# Fitting a Helical Minibinder to a DUF6325 Protein

One glutamate stood out in this site, a charged residue on a strand amid largely hydrophobic surroundings. It belonged to our target, a DUF6325 family protein from Microbacterium.

Here was the target: MKPFTLGPVELTIVAQETGRPSPGLLASLAAQVDTGAVRLLDFVVLEKSADDQVTVSEVDRVEFALAGLELSARGLAGYEDLSALAERMPLGTSAAVIAFEPVWSRTLDQQLAESGAVVIGAERIPAMVANAILELSAEI

And here was the starting minibinder, 71 residues long: SFNGATIEEIIREIDKVIRRLDRTIREIERELEELPPEERRRRDFLIIAKAFLEVIKARLLITRRMLRERL

Here is the predicted structure of the unmutated complex.
């Protein structure tokens, strides 16, 4: 059974100073989810060390639960895609990819900026495209 | 069909997203060419943003191929 049919999906990438989401970032996401403005789908941390070592990490579920967050459609971006992204990052950088479904017109980037996260990219995926990706990925 | 959309409709939407991605990637590439070498933080952000868009595009190309195989 599939978890649900998605509306449009926003994919956002933010720069981070460390490989761990800040408490301010988590609080900002929780506030947006609590207002019903967005539904958080996925959150993945990417790191490339100065020694050219790449990591792709799922968020700490305990830390997210303490902030009141749950992921609705974990795994929307495949590990292979995220690893390819991390391999292309400059040495010594860290970023997070956030997937969310906007419920109504509201901007997340202002809230992220106030938490110390810098939005460096975003892409909106139309609903029918997002659902096709999810459906075809489930066939693997 | 996928949740009420035809395969052709989905492919058309994928192509629209790919065209937008290509425009943005070209803009990033132009800025990277013009950016002074000392602007390392901005350069890192542009490299990451470009890679992000390229990975999304690669996924869309795979998805489009899989959909075409079902026509």
């Amino acid at each position: 059974m599939k978890p649900f049919t998605l509306g449009p999906v926003e994919l956002t990438i933010v720069a981070q100073e460390t490989g761990r989401p800040s408490p301010g970032l988590l609080a900002s996401l929780a506030a947006q989810v609590d207002t019903g403005a967005v539904r958080l789908l996925d959150f993945v941390v990417l790191e490339k060390s100065a020694d050219d070592q790449v990591t792709v990490s799922e968020v700490d579920r305990v830390e997210f639960a303490l902030a009141g967050l749950e992921l609705s459609a974990r795994g929307l971006a495949g590990y292979e895609d995220l690893s390819a992204l991390a391999e292309r990052m400059p040495l010594g950088t860290s970023a997070a990819v956030i997937a969310f479904e906007p419920v109504w017109s509201r901007t997340l980037d202002q809230q992220l900026a106030e938490s110390g996260a810098v939005v460096i990219g975003a892409e909106r995926i139309p609903a029918m495209v997002a659902n096709a990706i999810l459906e075809l990925s489930a066939e693997i | 069909s996928f949740n009420g959309a035809t395969i052709e409709e989905i492919i058309r939407e994928i192509d629209k997203v790919i065209r937008r991605l290509d425009r943005t990637i070209r803009e990033i590439e132009r800025e990277l060419e013009e950016l002074p070498p000392e602007e390392r933080r901005r350069r890192d952000f542009l490299i990451i943003a470009k890679a992000f868009l390229e990975v999304i595009k690669a996924r869309l190309l795979i998805t489009r191929r899989m959909l075409r195989e079902r026509l």

That glutamate was target Glu123, and both of the binder's helices reached it. The structures and binding effects that follow were all computed, and only experiments could confirm them.

A script chose the mutations, always in the binder. Each variant was compared with its parent, the best design up to that point.

## 1. Ile48Phe + Val55Pro

Binder Ile48 nestled among target Ile13, Met89, Pro90, Thr93 and Ile120, while Val55 lay against target Asp81, Ala84 and Leu85. With these mutations, the complex was predicted to form less readily. No reliable pose emerged, but proline may have distorted the second helix, and phenylalanine may have been too bulky.

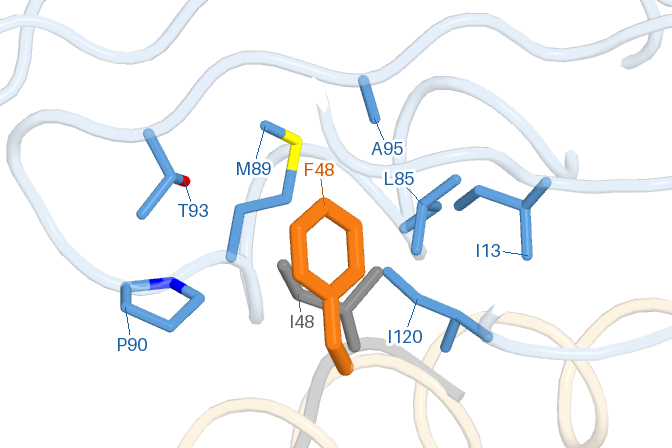
Ile48Phe, with the old side chain gray, the new one orange, and target residues including Ile13, Met89 and Ile120 blue. Dashes in these pictures mark polar contacts in a single prediction; some don't hold up in repeat predictions, and the text doesn't count them.

## 2. Phe45Glu + Leu53Tyr

Binder Phe45 covered target Ala15, Val118 and Ile120, and Leu53 only grazed target Glu123. Predicted affinity went up, and this variant became the parent.

Glu45 kept only target Ile120, but Tyr53 settled against target Gly121 and Ala122, hydrogen-bonding to the latter's backbone. Binder Arg70 also reached target Leu136. Tyrosine's hold on the strand plausibly helped, though neither mutation was tried alone.

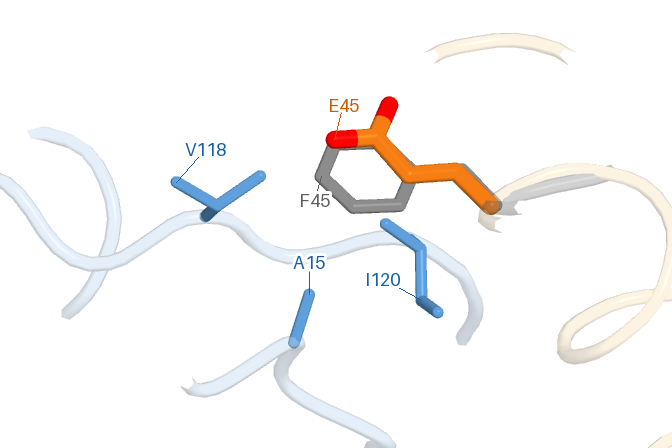
Phe45Glu beside target Ala15, Val118 and Ile120.

## 3. Ile47Thr + Phe52Asp

Binder Ile47 rested on target Pro90, and Phe52 filled a pocket of target Leu11, Thr12, Ile13, Leu85, Gly121 and Ala122. This variant was expected to bind far less avidly than the parent. It could not be placed with confidence; burying a charge in that greasy pocket was probably costly.

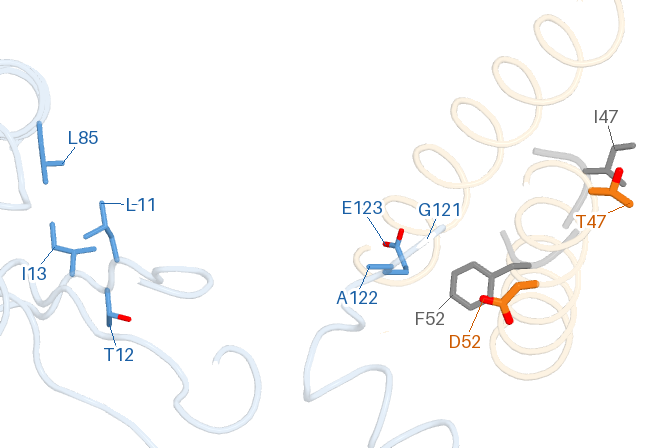
Ile47Thr + Phe52Asp, with target residues including Leu11, Ile13 and Leu85.

## 4. Glu8Pro + Asp15Asn + Asp44Asn

Binder Glu8 and Asp15 had no lasting target contact, while Asp44 touched target Pro90 and Thr93. In the predictions, this variant behaved as an improved binder, and all three mutations were carried forward.

Pro8 and Asn15 stayed off the interface, Asn44 kept the same partners, and binder Arg70 lost target Leu136. These contacts did not explain the gain. Shedding three negative charges may have suited an acidic target.

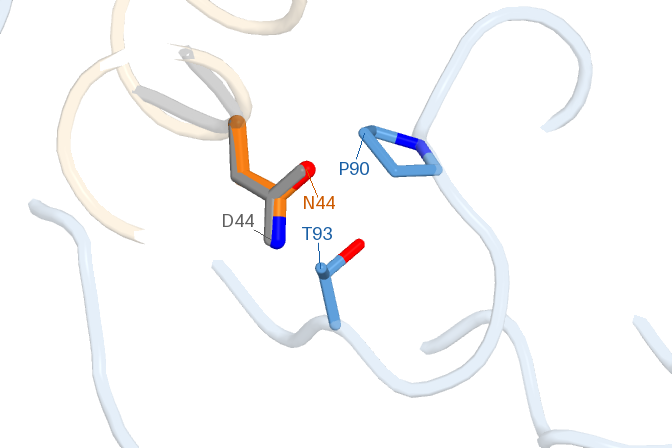
Asp44Asn beside target Pro90 and Thr93.

## 5. Ile14Val + Leu21Thr + Val55Gln

Binder Ile14 met target Val129, Leu21 met target Glu123, and Val55 sat on the target helix bearing Asp81. Modelled binding was impaired.

Val14 kept its partner, Thr21 scarcely reached its own, and binder Arg70 regained target Leu136. Gln55 hydrogen-bonded to target Asp81 and Arg88 but left Ala84 and Leu85. The polar bonds perhaps failed to repay the lost hydrophobic packing.

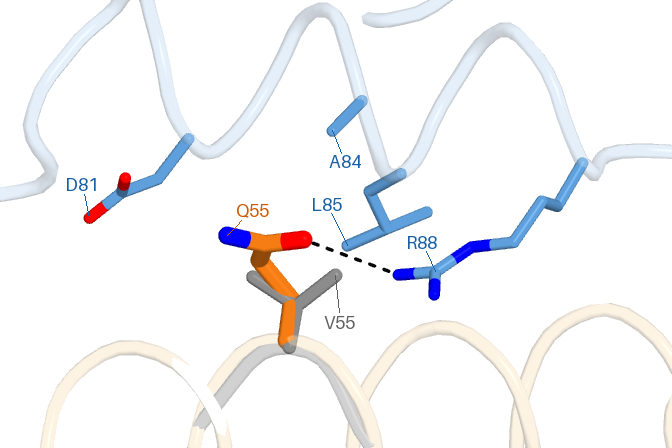
Val55Gln beside target Asp81, Ala84, Leu85 and Arg88.

## 6. Ala5Leu + Glu9Met + Leu21Ile

Binder Ala5 leaned on target Met128, which binder Glu9 just brushed, and Leu21 lay against target Glu123. The computed result was much weaker binding. All three replacements kept those contacts, although binder Ile56 lost target Glu123. So small a change left the size of the drop unexplained.

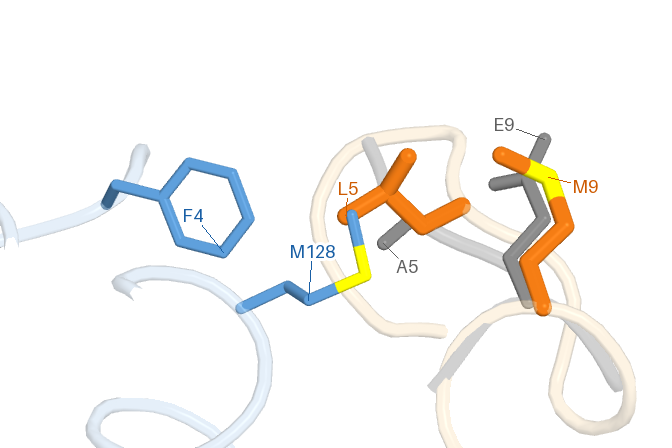
Ala5Leu + Glu9Met near target Phe4 and Met128.

## 7. Phe2Met + Glu13Asp + Phe52Leu

Binder Phe2 lay on target Glu135 and Leu136, Glu13 touched target Met128, and Phe52 occupied the hydrophobic pocket. After these mutations, the complex was predicted to form far less readily. There was no trustworthy pose to inspect, but leucine may have filled the pocket less well than a flat ring.

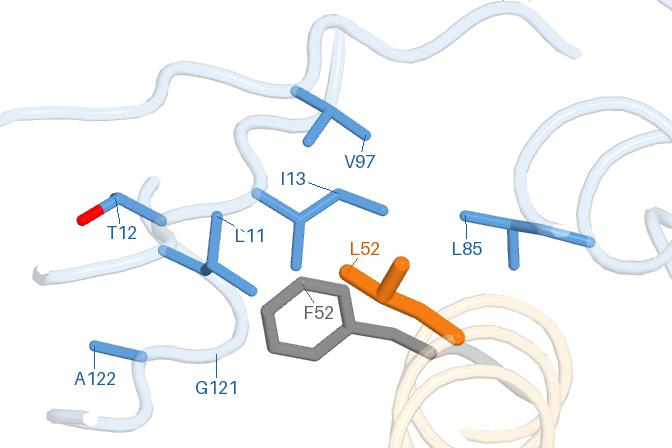
Phe52Leu laid onto the parent's pose, with target residues including Leu11, Ile13, Leu85 and Val97.

## 8. Phe2Lys + Asn3Leu + Arg41Phe

Binder Phe2 covered target Glu135 and Leu136, Asn3 skimmed target Phe4 and Asn131, and Arg41 formed a salt bridge with target Glu17. Predicted affinity went down.

None of the new residues held a steady contact, although binder Thr63 gained target Ala132. Losing the aromatic packing, the charge pair or both was the likely cost.

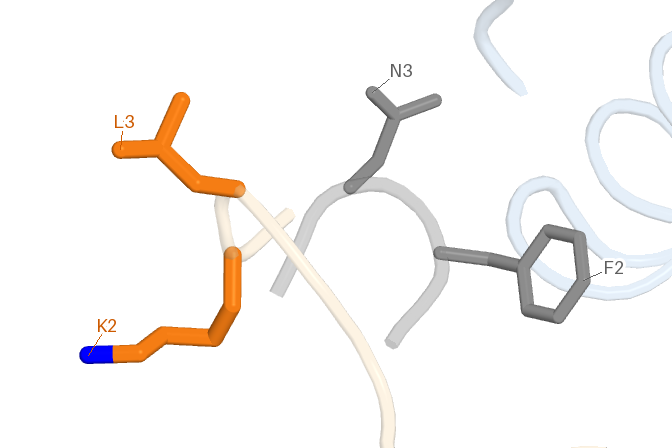
Phe2Lys + Asn3Leu, with the parent laid onto the new pose and no target residue near enough to draw.

## 9. Arg41Lys + Leu67Ile

Binder Arg41 paired with target Glu17, and Leu67 pressed against target Leu136. The variant was expected to bind much less avidly than the parent.

Lys41 hardly reached the glutamate, Ile67 kept its partner, and binder Ile10 lost target Ala132. Both swaps were chemically conservative, yet lysine may have lacked the reach and geometry that the salt bridge required.

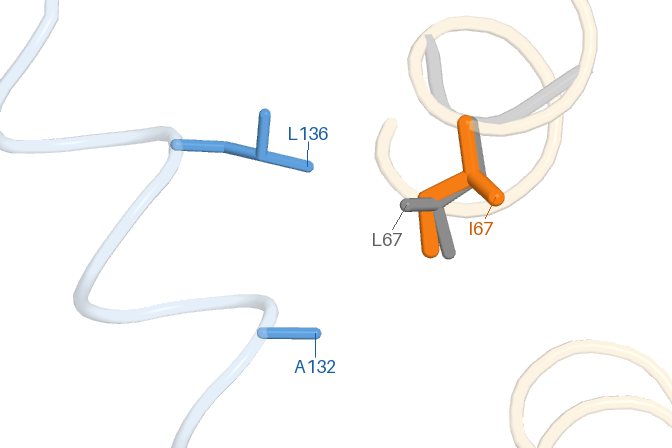
Leu67Ile beside target Ala132 and Leu136.

## 10. Val17Phe + Phe52Tyr

Binder Val17 touched target Pro126, and Phe52 sat in its pocket beside target Leu11. As modelled, this variant behaved as a severely compromised binder.

Phe17 added target Glu123 and Ile125, and binder Asn3 gained target Thr5. Tyr52 hydrogen-bonded to the backbone of target Leu11 and Glu123 but lost Thr12 and Ala122. The new contacts may have come at the price of crowding or a buried hydroxyl.

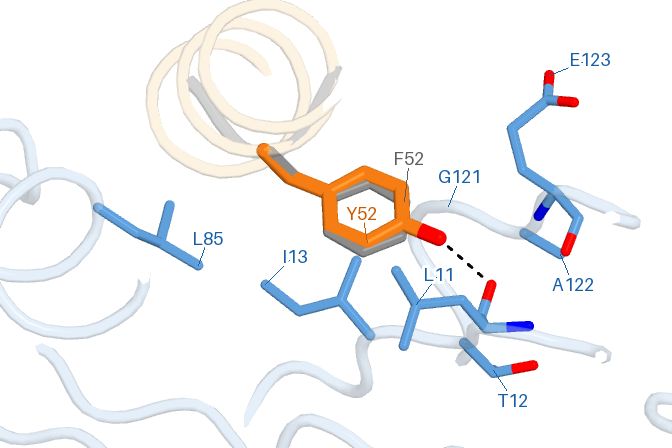
Phe52Tyr among target residues including Leu11, Ile13, Leu85 and Glu123.

## 11. Arg20His + Val55Lys

Binder Arg20 made a salt bridge with target Glu123 and a hydrogen bond to the backbone of target Arg124. Val55 contacted target Asp81, Ala84 and Leu85. Predicted binding was greatly impaired.

His20 managed only a hydrogen bond to target Glu123. Lys55 lay along target Asp81 and Leu82, bonding to the backbone of Ala77. Binder Phe2 gained target Ala132, but binder Phe52 lost target Leu85. The missing salt bridge and disturbed pocket could both have contributed.

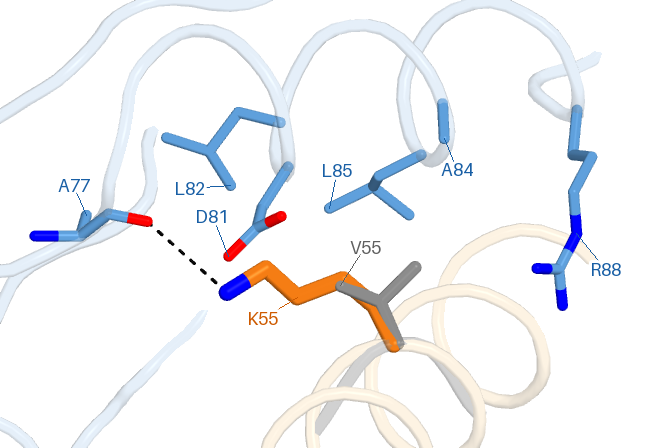
Val55Lys with target residues including Ala77, Asp81, Leu82 and Leu85.

## 12. Leu21His + Thr63Phe + Met66Tyr

Binder Leu21, Thr63 and Met66 touched target Glu123, Ile133 and Leu136, respectively. The computation gave far weaker binding.

His21 added a hydrogen bond to its partner, Phe63 spread onto target Ala132 and Leu136, and Tyr66 kept its contact. Meanwhile, binder Glu13, Ile56 and Arg59 lost target Met128, Glu123 and Ile133, respectively. The rings perhaps wedged the surfaces apart.

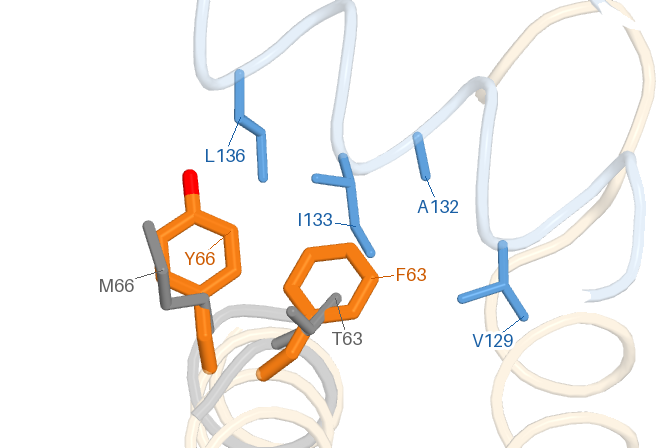
Thr63Phe + Met66Tyr beside target Val129, Ala132, Ile133 and Leu136.

## 13. Phe2Trp + Glu13Tyr

Binder Phe2 rested on target Glu135 and Leu136, and Glu13 on target Met128. With this pair, the complex was predicted to form much less readily. Trp2 added target Ala132 and Tyr13 added target Pro126, with the old partners retained, so the contacts offered no explanation.

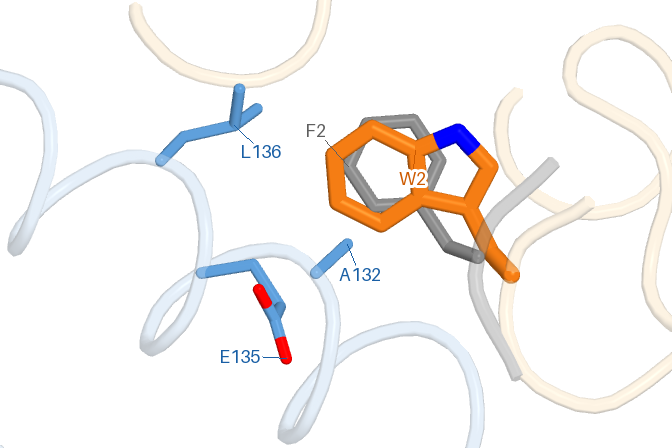
Phe2Trp beside target Ala132, Glu135 and Leu136.

## 14. Glu9Met + Arg70Met

Binder Glu9 lightly touched target Met128, and Arg70 formed a salt bridge with target Glu139. Predicted affinity fell. Met9 made fuller contact with its partner, but Met70 merely brushed target Leu136. The lost charge pair probably outweighed the extra packing.

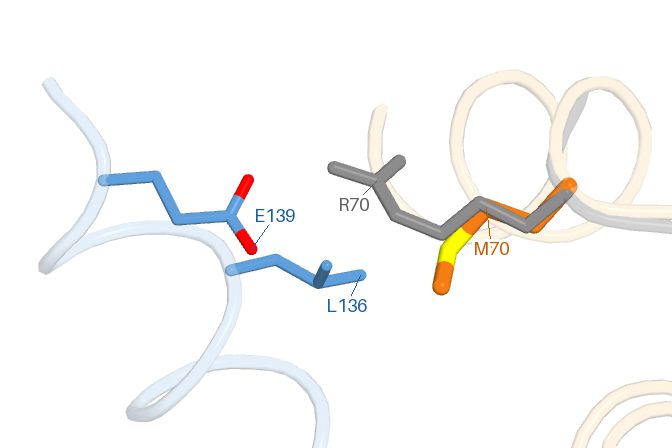
Arg70Met near target Leu136 and Glu139.

## 15. Phe52Tyr + Leu60Phe

Binder Phe52 filled the pocket, while Leu60 grazed target Val129 and Ile133. This variant was expected to bind far less avidly than the parent, and its pose was uncertain. Tyrosine had now fared poorly alongside two different mutations, suggesting, without proving, that the pocket disfavored its hydroxyl.

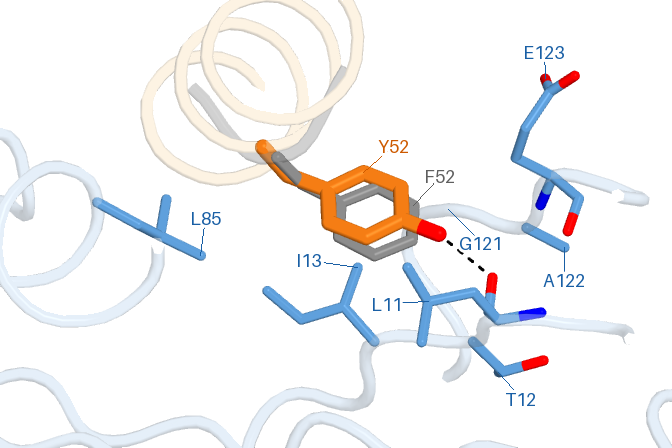
Phe52Tyr with target residues including Leu11, Leu85, Gly121 and Ala122.

## 16. Asn44Asp + Ile47Glu

Binder Asn44 touched target Pro90 and Thr93, and Ile47 shared that proline. In the predictions, the variant behaved as a compromised binder. Both positions kept their partners, and binder Asn3 gained target Thr5. Contacts did not account for the loss, but added negative charge facing an acidic target might have.

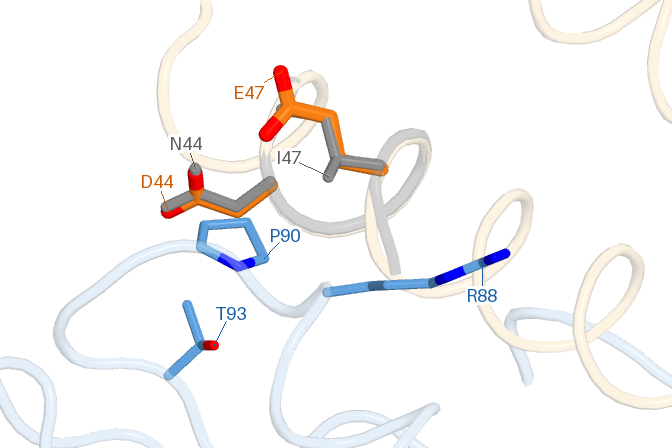
Asn44Asp + Ile47Glu beside target Arg88, Pro90 and Thr93.

## 17. Arg20His + Asn44Met

Binder Arg20 held target Glu123 and the backbone of Arg124, while Asn44 lay against target Pro90 and Thr93. Modelled binding was impaired. Met44 kept the same neighbors, but His20 again made only a hydrogen bond to the glutamate. The shorter, mostly neutral histidine was probably a poor substitute for arginine.

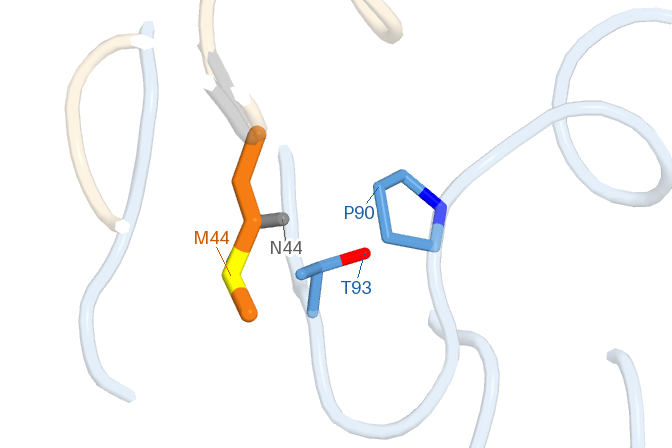
Asn44Met beside target Pro90 and Thr93.

## What the target wanted

The best design was variant 4, carrying Glu8Pro + Asp15Asn + Asp44Asn + Phe45Glu + Leu53Tyr relative to the start. It was predicted to bind far better than the starting design, with a confidently modelled interface.

Its sequence was: SFNGATIPEIIREINKVIRRLDRTIREIERELEELPPEERRRRNELIIAKAFYEVIKARLLITRRMLRERL

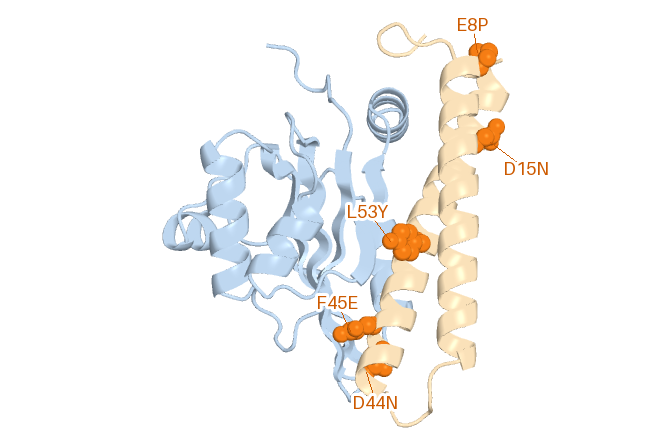
The final complex, with the target pale blue, the binder pale orange and the side chains that differ from the start as orange spheres.

Because mutations always came in groups, the lessons about single positions remained inferences. At the center, the predictions favored a snug hydrophobic core: binder Phe52 in the pocket by target Leu11, Ile13 and Leu85, flanked by binder Ile48 and the small, nonpolar Val55. Beside it, they favored a design with Tyr53 bonding to the target's strand backbone. Binder Phe2 and Leu67 supplied further hydrophobic cover over target Leu136, and binder Leu21 lay against target Glu123.

Around the rim, the predictions favored long, positive side chains, with binder Arg20, Arg41 and Arg70 meeting target Glu123, Glu17 and Glu139, respectively. They also leaned toward fewer acidic binder residues, although Glu45 was accommodated and Glu54 paired with target Arg88.

They disfavored variants that replaced binder Phe52, put proline or a long polar residue at position 55, removed those arginines, or added bulky rings at positions 13, 17, 63 and 66, even when the rings brought new contacts.